# Nanobody variants against 8-oxo-dGTP diphosphatase

The target is 8-oxo-dGTP diphosphatase from Bacillota.

Target sequence: MKSIQVVAAIIVDKNKIFVTQRGYGDFKGKWEFPGGKIEPGETPQEALIREIKEELLTTINIIDYITTIEYDYPQFHLSMQCYLCNIINGDLTLMVHSASAWEDISSLNNIDWLPADRLLIPFIQKRYNY

Starting nanobody, numbered sequentially along the chain: QVQLVESGGGLVQAGGSLRLSCAASGSTFSIYLMGWYRQAPGKQRELVAAIISDGRTVYGDFVKGRFTISRGNAKNTVYLQMNSLSVEDTAVYYCAAKTPPYRIDSERYWGQGTQVTVSS

Structure prediction before any mutation:
């Protein structure tokens, strides 16, 4: 089974988390944390900074590692490294996503997540004692 | 299968200009993002500029208005106009293309690179 290595950014501002909606593909309309694939020769942190600049026109600082989510989709295995981030510069301009929101950490369960991203929610909430 | 061919690199004096071009060929139906990245010796590859299918652009912070990315008349062709070049811009410049969706299923394709050298 093909394995895909990705990184995801949990961008926090004032106890809210930035979340994005997919505009394409089989998961169109579902919500995810922004990120992308790790390229050969990149560290996960380098890949994440690059992906957020491409997708959101934003420079982030990586605060901490949260967890890695492992999930089996029908056609591939996903390994998603998740990092807590804050904004250095930029306005989170959507280059590829159809929508975005700032969500209260306590309300994250109410979002219509992609399957793998849903698994991350307990780890985020535990970190903030919810 | 996508192939990317860069051209336009070379030697230029500081303060000068260069125009890079990149053409994508092969099965390119799903390309949503094309752009330029650069890598200097001992440094990591960094975004210079990218353009998405609807024409919106993104630039690396170091660009500071000196470079402009644009689409050519031919589909899947992009140009990078580089003005006010300095020694710090010396690097191999790579064309890249990315398919949607961007997180789980995307594929990224790279060219072989073209050397840009800025002399003082």
């Amino acid at each position: 089974m093909k394995s895909i290595q990705v990184v995801a950014a949990i961008i926090v501002d004032k106890n809210k988390i930035f979340v994005t909606q997919r505009g394409y593909g089989d998961f169109k309309g579902k919500w995810e944390f922004p990120g992308g694939k790790i390229e050969p020769g990149e560290t996960p942190q380098e890949a994440l900074i690059r992906e957020i600049k491409e997708e959101l026109l934003t420079t982030i600082n990586i605060i901490d590692y949260i967890t890695t989510i492992e999930y089996d989709y029908p056609q591939f295995h996903l390994s998603m490294q998740c990092y807590l981030c804050n904004i250095i510069n930029g306005d989170l301009t959507l280059m590829v996503h159809s929508a975005s929101a700032w969500e209260d950490i306590s309300s994250l369960n109410n979002i219509d997540w992609l399957p793998a991203d849903r698994l991350l929610i307990p780890f985020i909430q535990k970190r903030y004692n919810y | 299968q996508v192939q990317l061919v860069e051209s336009g690199g070379g030697l230029v004096q500081a303060g000068g200009s260069l125009r890079l071009s990149c053409a994508a060929s092969g099965s390119t139906f799903s390309i949503y993002l094309m752009g330029w990245y650069r890598q200097a010796p001992g440094k990591q590859r960094e975004l210079v500029a990218a353009i998405i299918s609807d024409g919106r652009t993104v630039y690396g912070d170091f660009v500071k208005g000196r470079f402009t990315i644009s689409r050519g008349n031919a589909k899947n062709t992009v140009y990078l106009q580089m003005n006010s070049l300095s020694v710090e811009d010396t690097a191999v410049y790579y064309c890249a293309a990315k398919t949607p969706p961007y997180r789980i299923d995307s594929e990224r394709y790279w060219g072989q690179g073209t050397q840009v050298t800025v002399s003082s």

All structures and binding effects described here are computed predictions; none has been measured in a laboratory.

## 1. Lys98Arg/Ile104Lys

Lys98Arg/Ile104Lys, both in CDR3, ranks worse than the starting design, which remains the incumbent. Binder Lys98 forms salt bridges with target Glu51, Glu54 and Glu55, while Ile104 rests against target Tyr73 and Phe76. The variant has no reliable modelled pose. A charged lysine may suit that aromatic patch poorly, but the bulkier arginine at 98 could also be responsible.

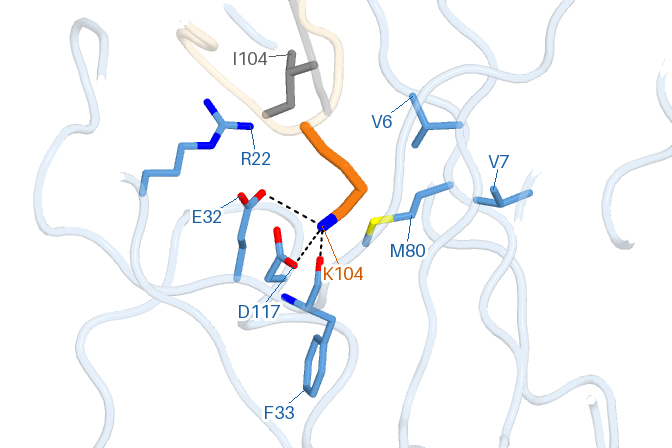
Ile104Lys with target Val6, Arg22, Glu32 and Asp117, showing the old side chain in gray, the new one in orange and target residues in blue. In every panel, a dashed line is a polar contact in that particular model; some don't hold up in repeat predictions, and the text doesn't count them.

## 2. Tyr102Phe/Arg103Pro

Predicted binding is reduced with Tyr102Phe/Arg103Pro in CDR3, so the incumbent stays. Binder Arg103 lies against target Glu32, Gly35 and Gly36 and pairs its charge with Glu32 and Asp117; proline touches target Phe76 instead. Position 102 moves from grazing target Val96 to contacting Asp26. Binder Ile104 and Asp105 gain hydrogen bonds to target Arg22 and Lys37, while binder Asp61 loses its bond to Thr59. The new contacts apparently do not repay the lost salt bridges.

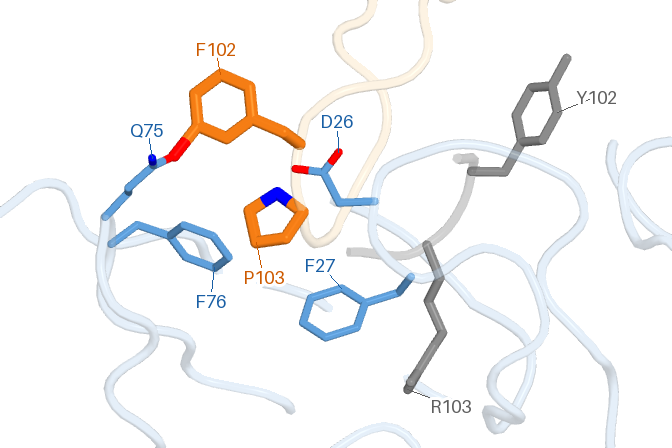
Tyr102Phe/Arg103Pro with target Asp26, Phe27, Gln75 and Phe76, the old binder overlaid on the new pose.

## 3. Tyr32Glu/Arg108Lys

Tyr32Glu/Arg108Lys is predicted to bind far worse than the incumbent and is dropped. Tyr32 in CDR1 only brushes target Tyr24. Arg108 in CDR3 forms salt bridges with target Glu39, Glu51 and Glu54, close to the like-charged Arg50. Lysine keeps the charge but lacks arginine's broad hydrogen-bonding group, and glutamate replaces a ring with an acid. Without a dependable pose, neither can be singled out.

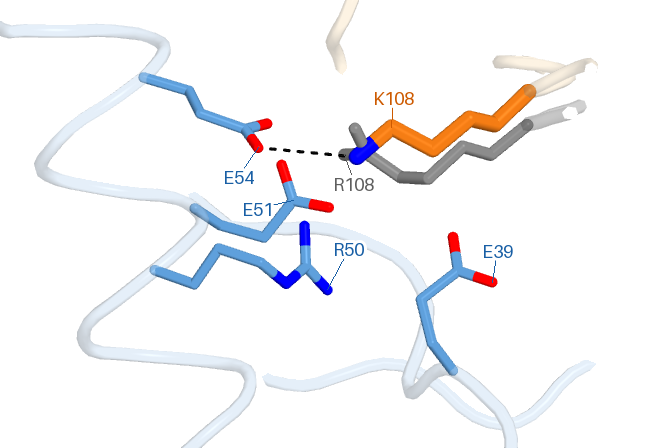
Arg108Lys beside target Glu39, Arg50, Glu51 and Glu54.

## 4. Arg56Tyr/Arg108Ala

Predicted affinity falls sharply with Arg56Tyr/Arg108Ala, leaving the incumbent in place. Arg56 in CDR2 hydrogen-bonds to the backbone of target Leu94 and leans on Met95. A stiffer tyrosine may miss that backbone, and alanine at binder position 108 cannot pair with the target's glutamates. Both explanations are inferences, since the variant's placement is uncertain.

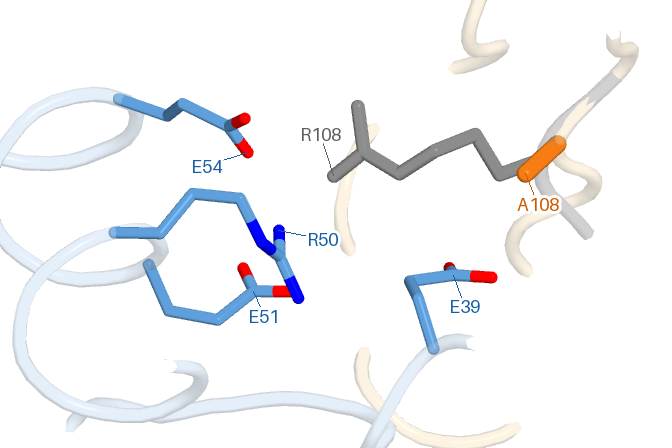
Arg108Ala with target Glu39, Arg50, Glu51 and Glu54.

## 5. Ile52Met/Ile104Val

The predicted effect of Ile52Met/Ile104Val is negative, and neither replacement is kept. Ile52 in CDR2 sits against target Met95, and binder Ile104 against target Tyr73 and Phe76. Both positions stay hydrophobic, but methionine is more flexible and valine is shorter. Looser packing is plausible, although there is no trustworthy pose to show it.

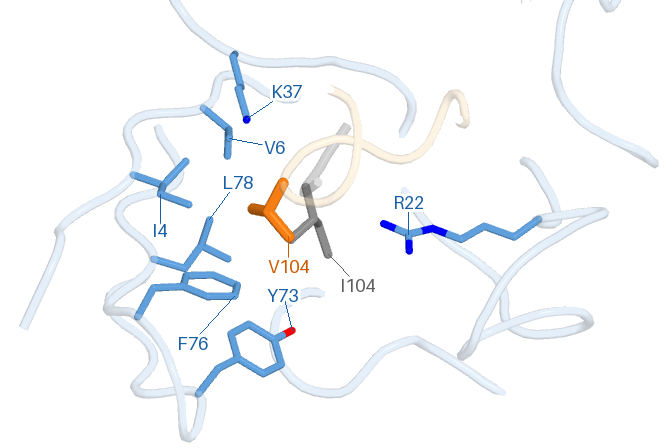
Ile104Val among target Ile4, Val6, Tyr73, Phe76 and Leu78.

## 6. Ile52Met/Asp105Glu

Ile52Met/Asp105Glu ranks worse, and the incumbent holds. Binder Met52 preserves the contact with target Met95. In CDR3, Asp105 scarcely reaches target Arg22 and Lys37, whereas the longer glutamate forms a salt bridge with Arg22. Binder Trp110 gains a hydrogen bond to target Glu39, but binder Glu107 loses its salt bridge with Lys37. This mixed exchange does not clearly explain the decline.

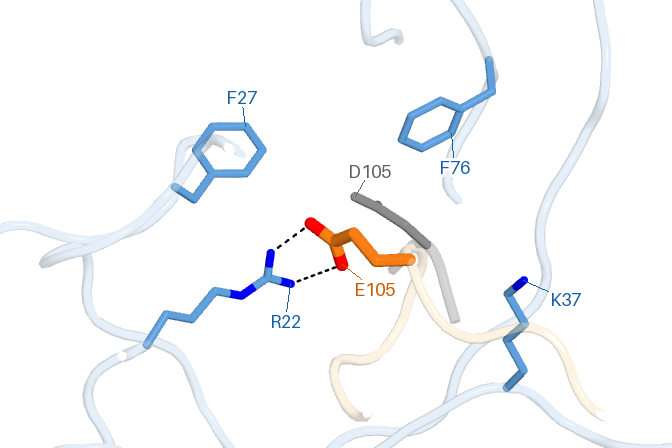
Asp105Glu with target Arg22, Phe27, Lys37 and Phe76.

## 7. Thr57Ser/Arg108Asn

With Thr57Ser/Arg108Asn, predicted binding is reduced and the variant is set aside. Thr57 in CDR2 has only marginal contact with target Leu57 and Met95, and serine removes just a methyl group. Asparagine at binder position 108 is short and neutral, so it cannot retain arginine's salt bridges. That loss may go uncompensated here, but the modelled complex is too uncertain to tell.

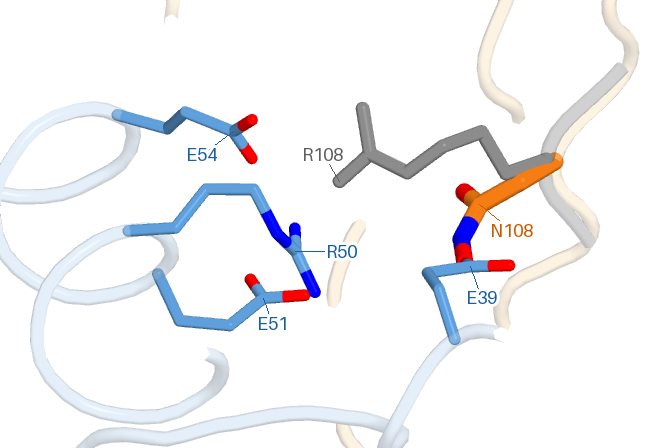
Arg108Asn near target Glu39, Arg50, Glu51 and Glu54.

## 8. Lys98Ile/Glu107Trp

Lys98Ile/Glu107Trp ranks far worse than the incumbent and is discarded. Both CDR3 residues start with oppositely charged partners: Lys98 has target Glu51, Glu54 and Glu55, and Glu107 has target Lys37. No convincing pose emerges for the variant. Hydrophobic side chains could shield these target charges from water without neutralizing them, which is generally costly.

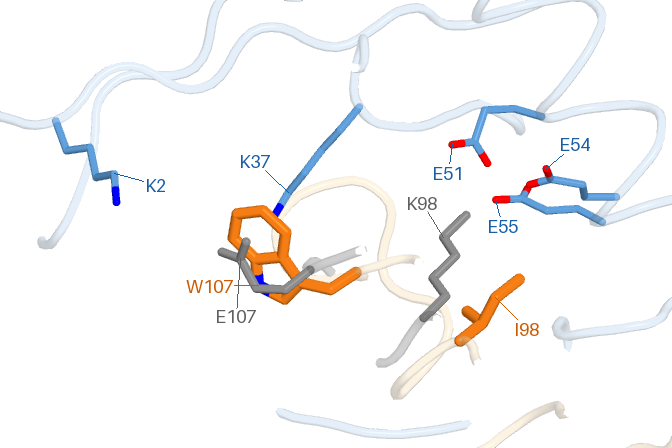
Lys98Ile/Glu107Trp with target Lys2, Lys37, Glu51, Glu54 and Glu55.

## 9. Lys98Gln/Arg108Lys

The predicted effect of Lys98Gln/Arg108Lys is strongly negative, so the incumbent is retained. Binder Lys98 and Arg108 share Glu51 and Glu54 on a target helix. Glutamine removes the positive charge at 98, and lysine reshapes the one at 108. Disturbing both may loosen the hold on this acidic patch, though the new contacts cannot be assigned reliably.

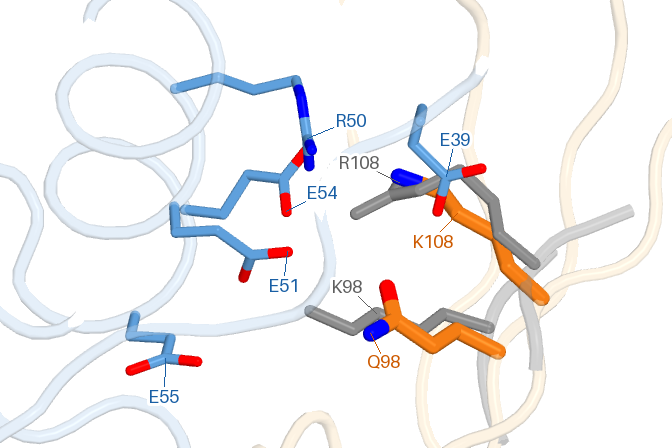
Lys98Gln/Arg108Lys with target Glu39, Arg50, Glu51, Glu54 and Glu55.

## 10. Arg103Asn/Arg108Tyr

Arg103Asn/Arg108Tyr is predicted to bind much worse and is not carried forward. These CDR3 arginines serve separate acidic sites on the target, Arg103 at Glu32 and Asp117, and Arg108 at Glu39, Glu51 and Glu54. Asparagine and tyrosine can form hydrogen bonds but are neutral. The pose is unresolved, and lost attraction at both sites is a possible cause.

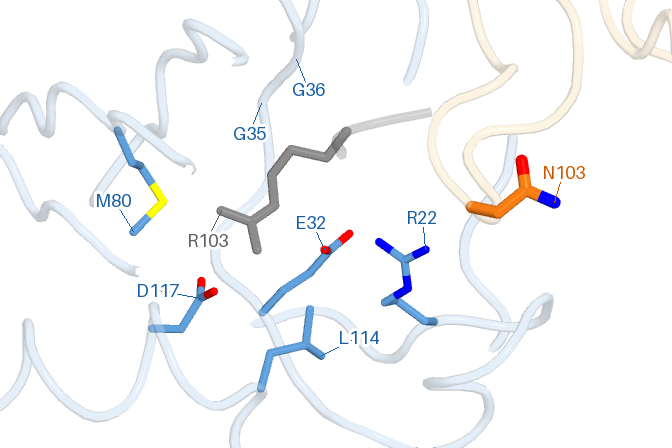
Arg103Asn with target Glu32, Gly35, Gly36 and Asp117, the variant overlaid on the earlier design's pose.

## 11. Arg103Tyr/Arg108Thr

Predicted affinity falls steeply for Arg103Tyr/Arg108Thr, and the incumbent stands. Tyrosine offers bulk at binder position 103 but no charge for target Glu32 and Asp117, while threonine gives up the salt bridges at 108. Removing both charges together may be the problem. The variant has no well-defined placement, and the result does not judge either replacement alone.

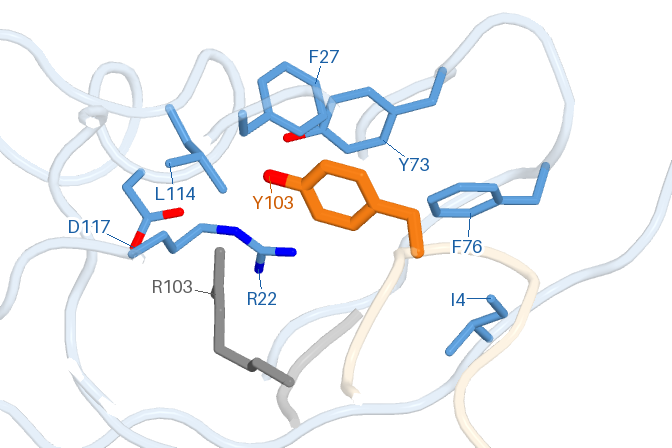
Arg103Tyr with target Arg22, Phe27, Tyr73, Phe76 and Asp117, the variant overlaid on the earlier design's pose.

## 12. Lys98Arg/Tyr102Phe

Lys98Arg/Tyr102Phe ranks worse and is dropped. Binder Tyr102 barely meets target Val96, and phenylalanine removes only its hydroxyl. Arginine keeps the charge that binder Lys98 presents to target Glu51, Glu54 and Glu55. As in variant 1, its larger head may fit poorly so near target Arg50, but no reliable pose confirms this.

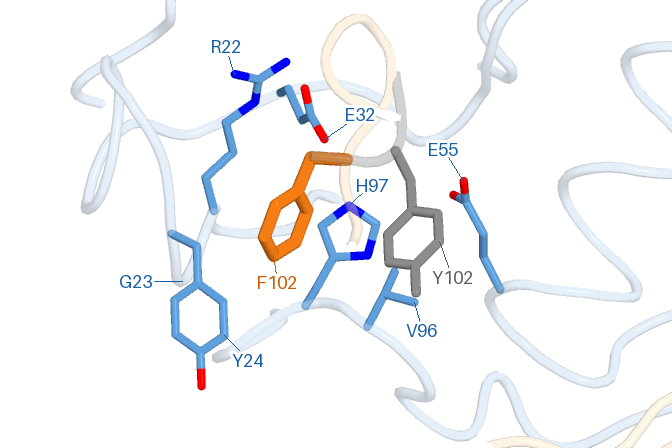
Tyr102Phe with target Arg22, Tyr24, Val96 and His97.

## 13. Tyr32Trp/Tyr102Phe

Predicted binding is improved by Tyr32Trp/Tyr102Phe, which becomes the incumbent. The binder's original tyrosines make only glancing contacts, with target Tyr24 and Val96 respectively. Now Trp32 in CDR1 covers target Met95 and Val96, and Phe102 in CDR3 nestles against target Arg22, Tyr24, Val96 and His97. Fuller aromatic packing around Val96 probably explains the gain. Tyr102Phe also occurs in variants 2 and 12, so its partner matters, and its own contribution is not isolated.

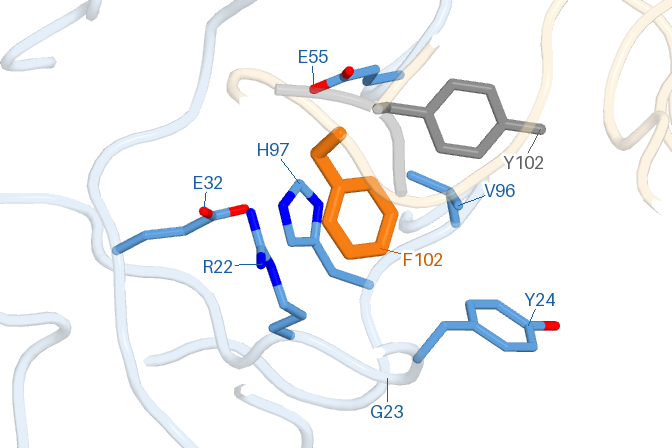
Tyr102Phe among target Arg22, Gly23, Tyr24, Val96 and His97.

## 14. Arg56Ile/Asp105Trp

Arg56Ile/Asp105Trp ranks far worse than the new incumbent, which is kept. Isoleucine at binder position 56 loses both the hydrogen bond to target Leu94 and the packing against Met95. Binder Asp105, salt-bridged to target Arg22 in this incumbent, gives way to a ring lying against Arg22, Phe27 and Phe76. Binder Ile104 gains contact with target Val6, while binder Arg103 leaves Val6 and Gly36. The added packing seems a poor trade for the polar contacts.

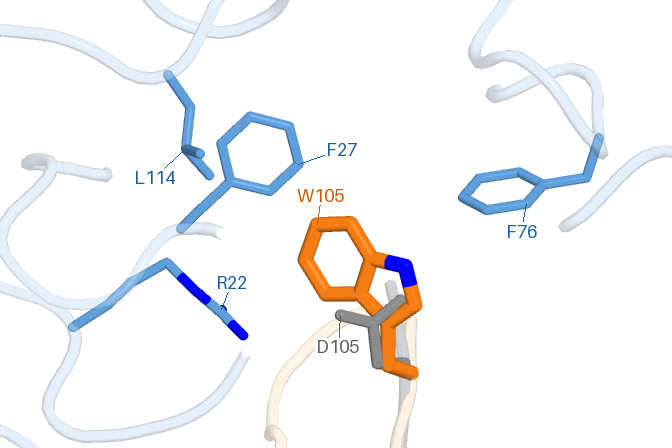
Asp105Trp with target Arg22, Phe27, Phe76 and Leu114.

## 15. Phe29Ser/Phe102Trp

Predicted affinity rises with Phe29Ser/Phe102Trp, and both replacements enter the incumbent. Position 29 in CDR1 has no lasting target contact before or after. Binder Trp102 keeps target Arg22, Tyr24 and Val96 but not His97, and the salt bridges from binder Asp105 to Arg22 and from Glu107 to target Lys37 disappear. The larger ring may cover its patch better, but the contacts do not account for the gain.

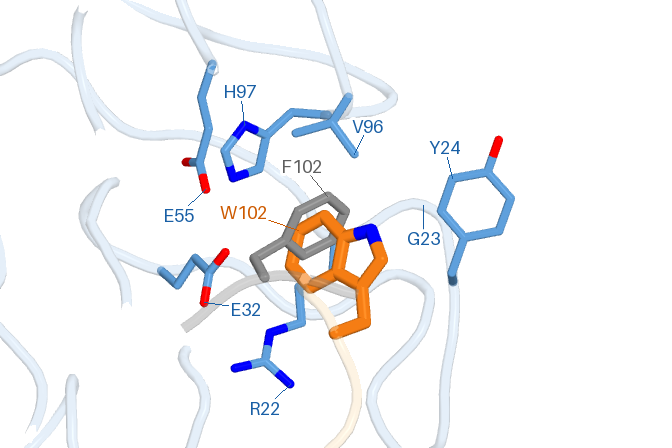
Phe102Trp with target Arg22, Tyr24, Val96 and His97.

## 16. Ser106Pro/Arg108Thr

Ser106Pro/Arg108Thr in CDR3 is predicted to bind better and takes over as the incumbent. Pro106 keeps serine's backbone hydrogen bond to target Lys37. Thr108 trades salt bridges with target Glu39 and Glu54 for a hydrogen bond to Glu39, and removes a positive charge near target Arg50. Binder Asp105 gains salt bridges with target Lys2 and Lys37 and packing against Ile4, while binder Lys98 loses target Glu51.

Proline may stiffen the loop in a useful shape while threonine relieves repulsion. Arg108Thr also appears in variant 11, which ranks far worse, so its value probably depends on the surrounding loop.

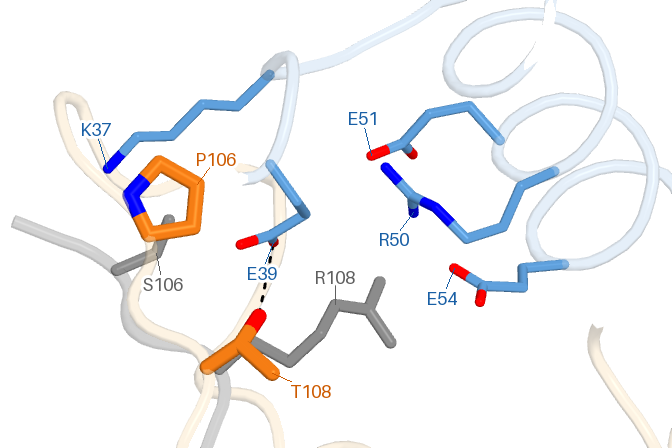
Ser106Pro/Arg108Thr with target Lys37, Glu39, Arg50, Glu51 and Glu54.

## The resulting design

Variant 16 is the best overall. It carries Phe29Ser/Tyr32Trp/Tyr102Trp/Ser106Pro/Arg108Thr, ranks far better than the starting nanobody and has a confidently predicted interface.

Its sequence: QVQLVESGGGLVQAGGSLRLSCAASGSTSSIWLMGWYRQAPGKQRELVAAIISDGRTVYGDFVKGRFTISRGNAKNTVYLQMNSLSVEDTAVYYCAAKTPPWRIDPETYWGQGTQVTVSS

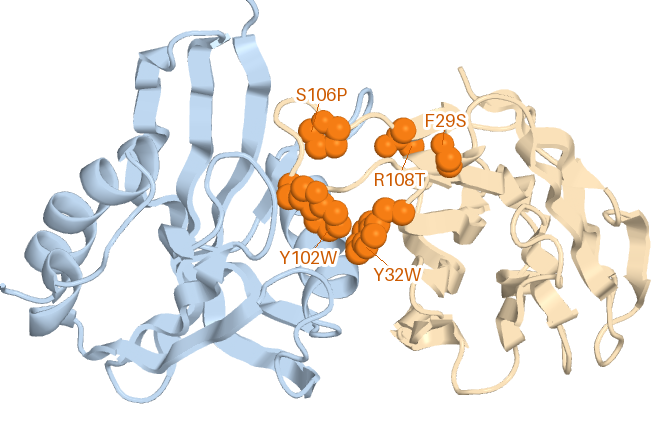
The whole final complex, with the target in pale blue, the binder in pale orange and side chains that differ from the start as orange spheres.

## What this target wants from a binder

The predictions favor large aromatic side chains at binder positions 32 and 102, against the target surface around Val96 and Tyr24. Nearby, they favor keeping hydrophobic Ile52 on target Met95 and Arg56 as a hydrogen-bond donor to the Leu94 backbone. Binder Ile104 supplies nonpolar packing against target Phe76.

Along the target helix, the preferred design is mostly polar. Binder Lys98 and Tyr37 engage target Glu54, Gln44 meets target Glu46, and Asp61 pairs with target Lys53, though of these only Lys98 is varied. In CDR3, the predictions favor Asp105 facing target Lys2 and Lys37, together with Pro106 and a small polar Thr108 at target Glu39.

They argue against replacing binder Ile52, Arg56, Lys98, Arg103, Ile104 or Asp105 in the ways tried, although Arg103 is not among the final design's contacts. Because replacements come in pairs, these cautions apply most firmly to combinations. The clearest pattern to avoid is removing charged CDR3 contacts without supplying something in return.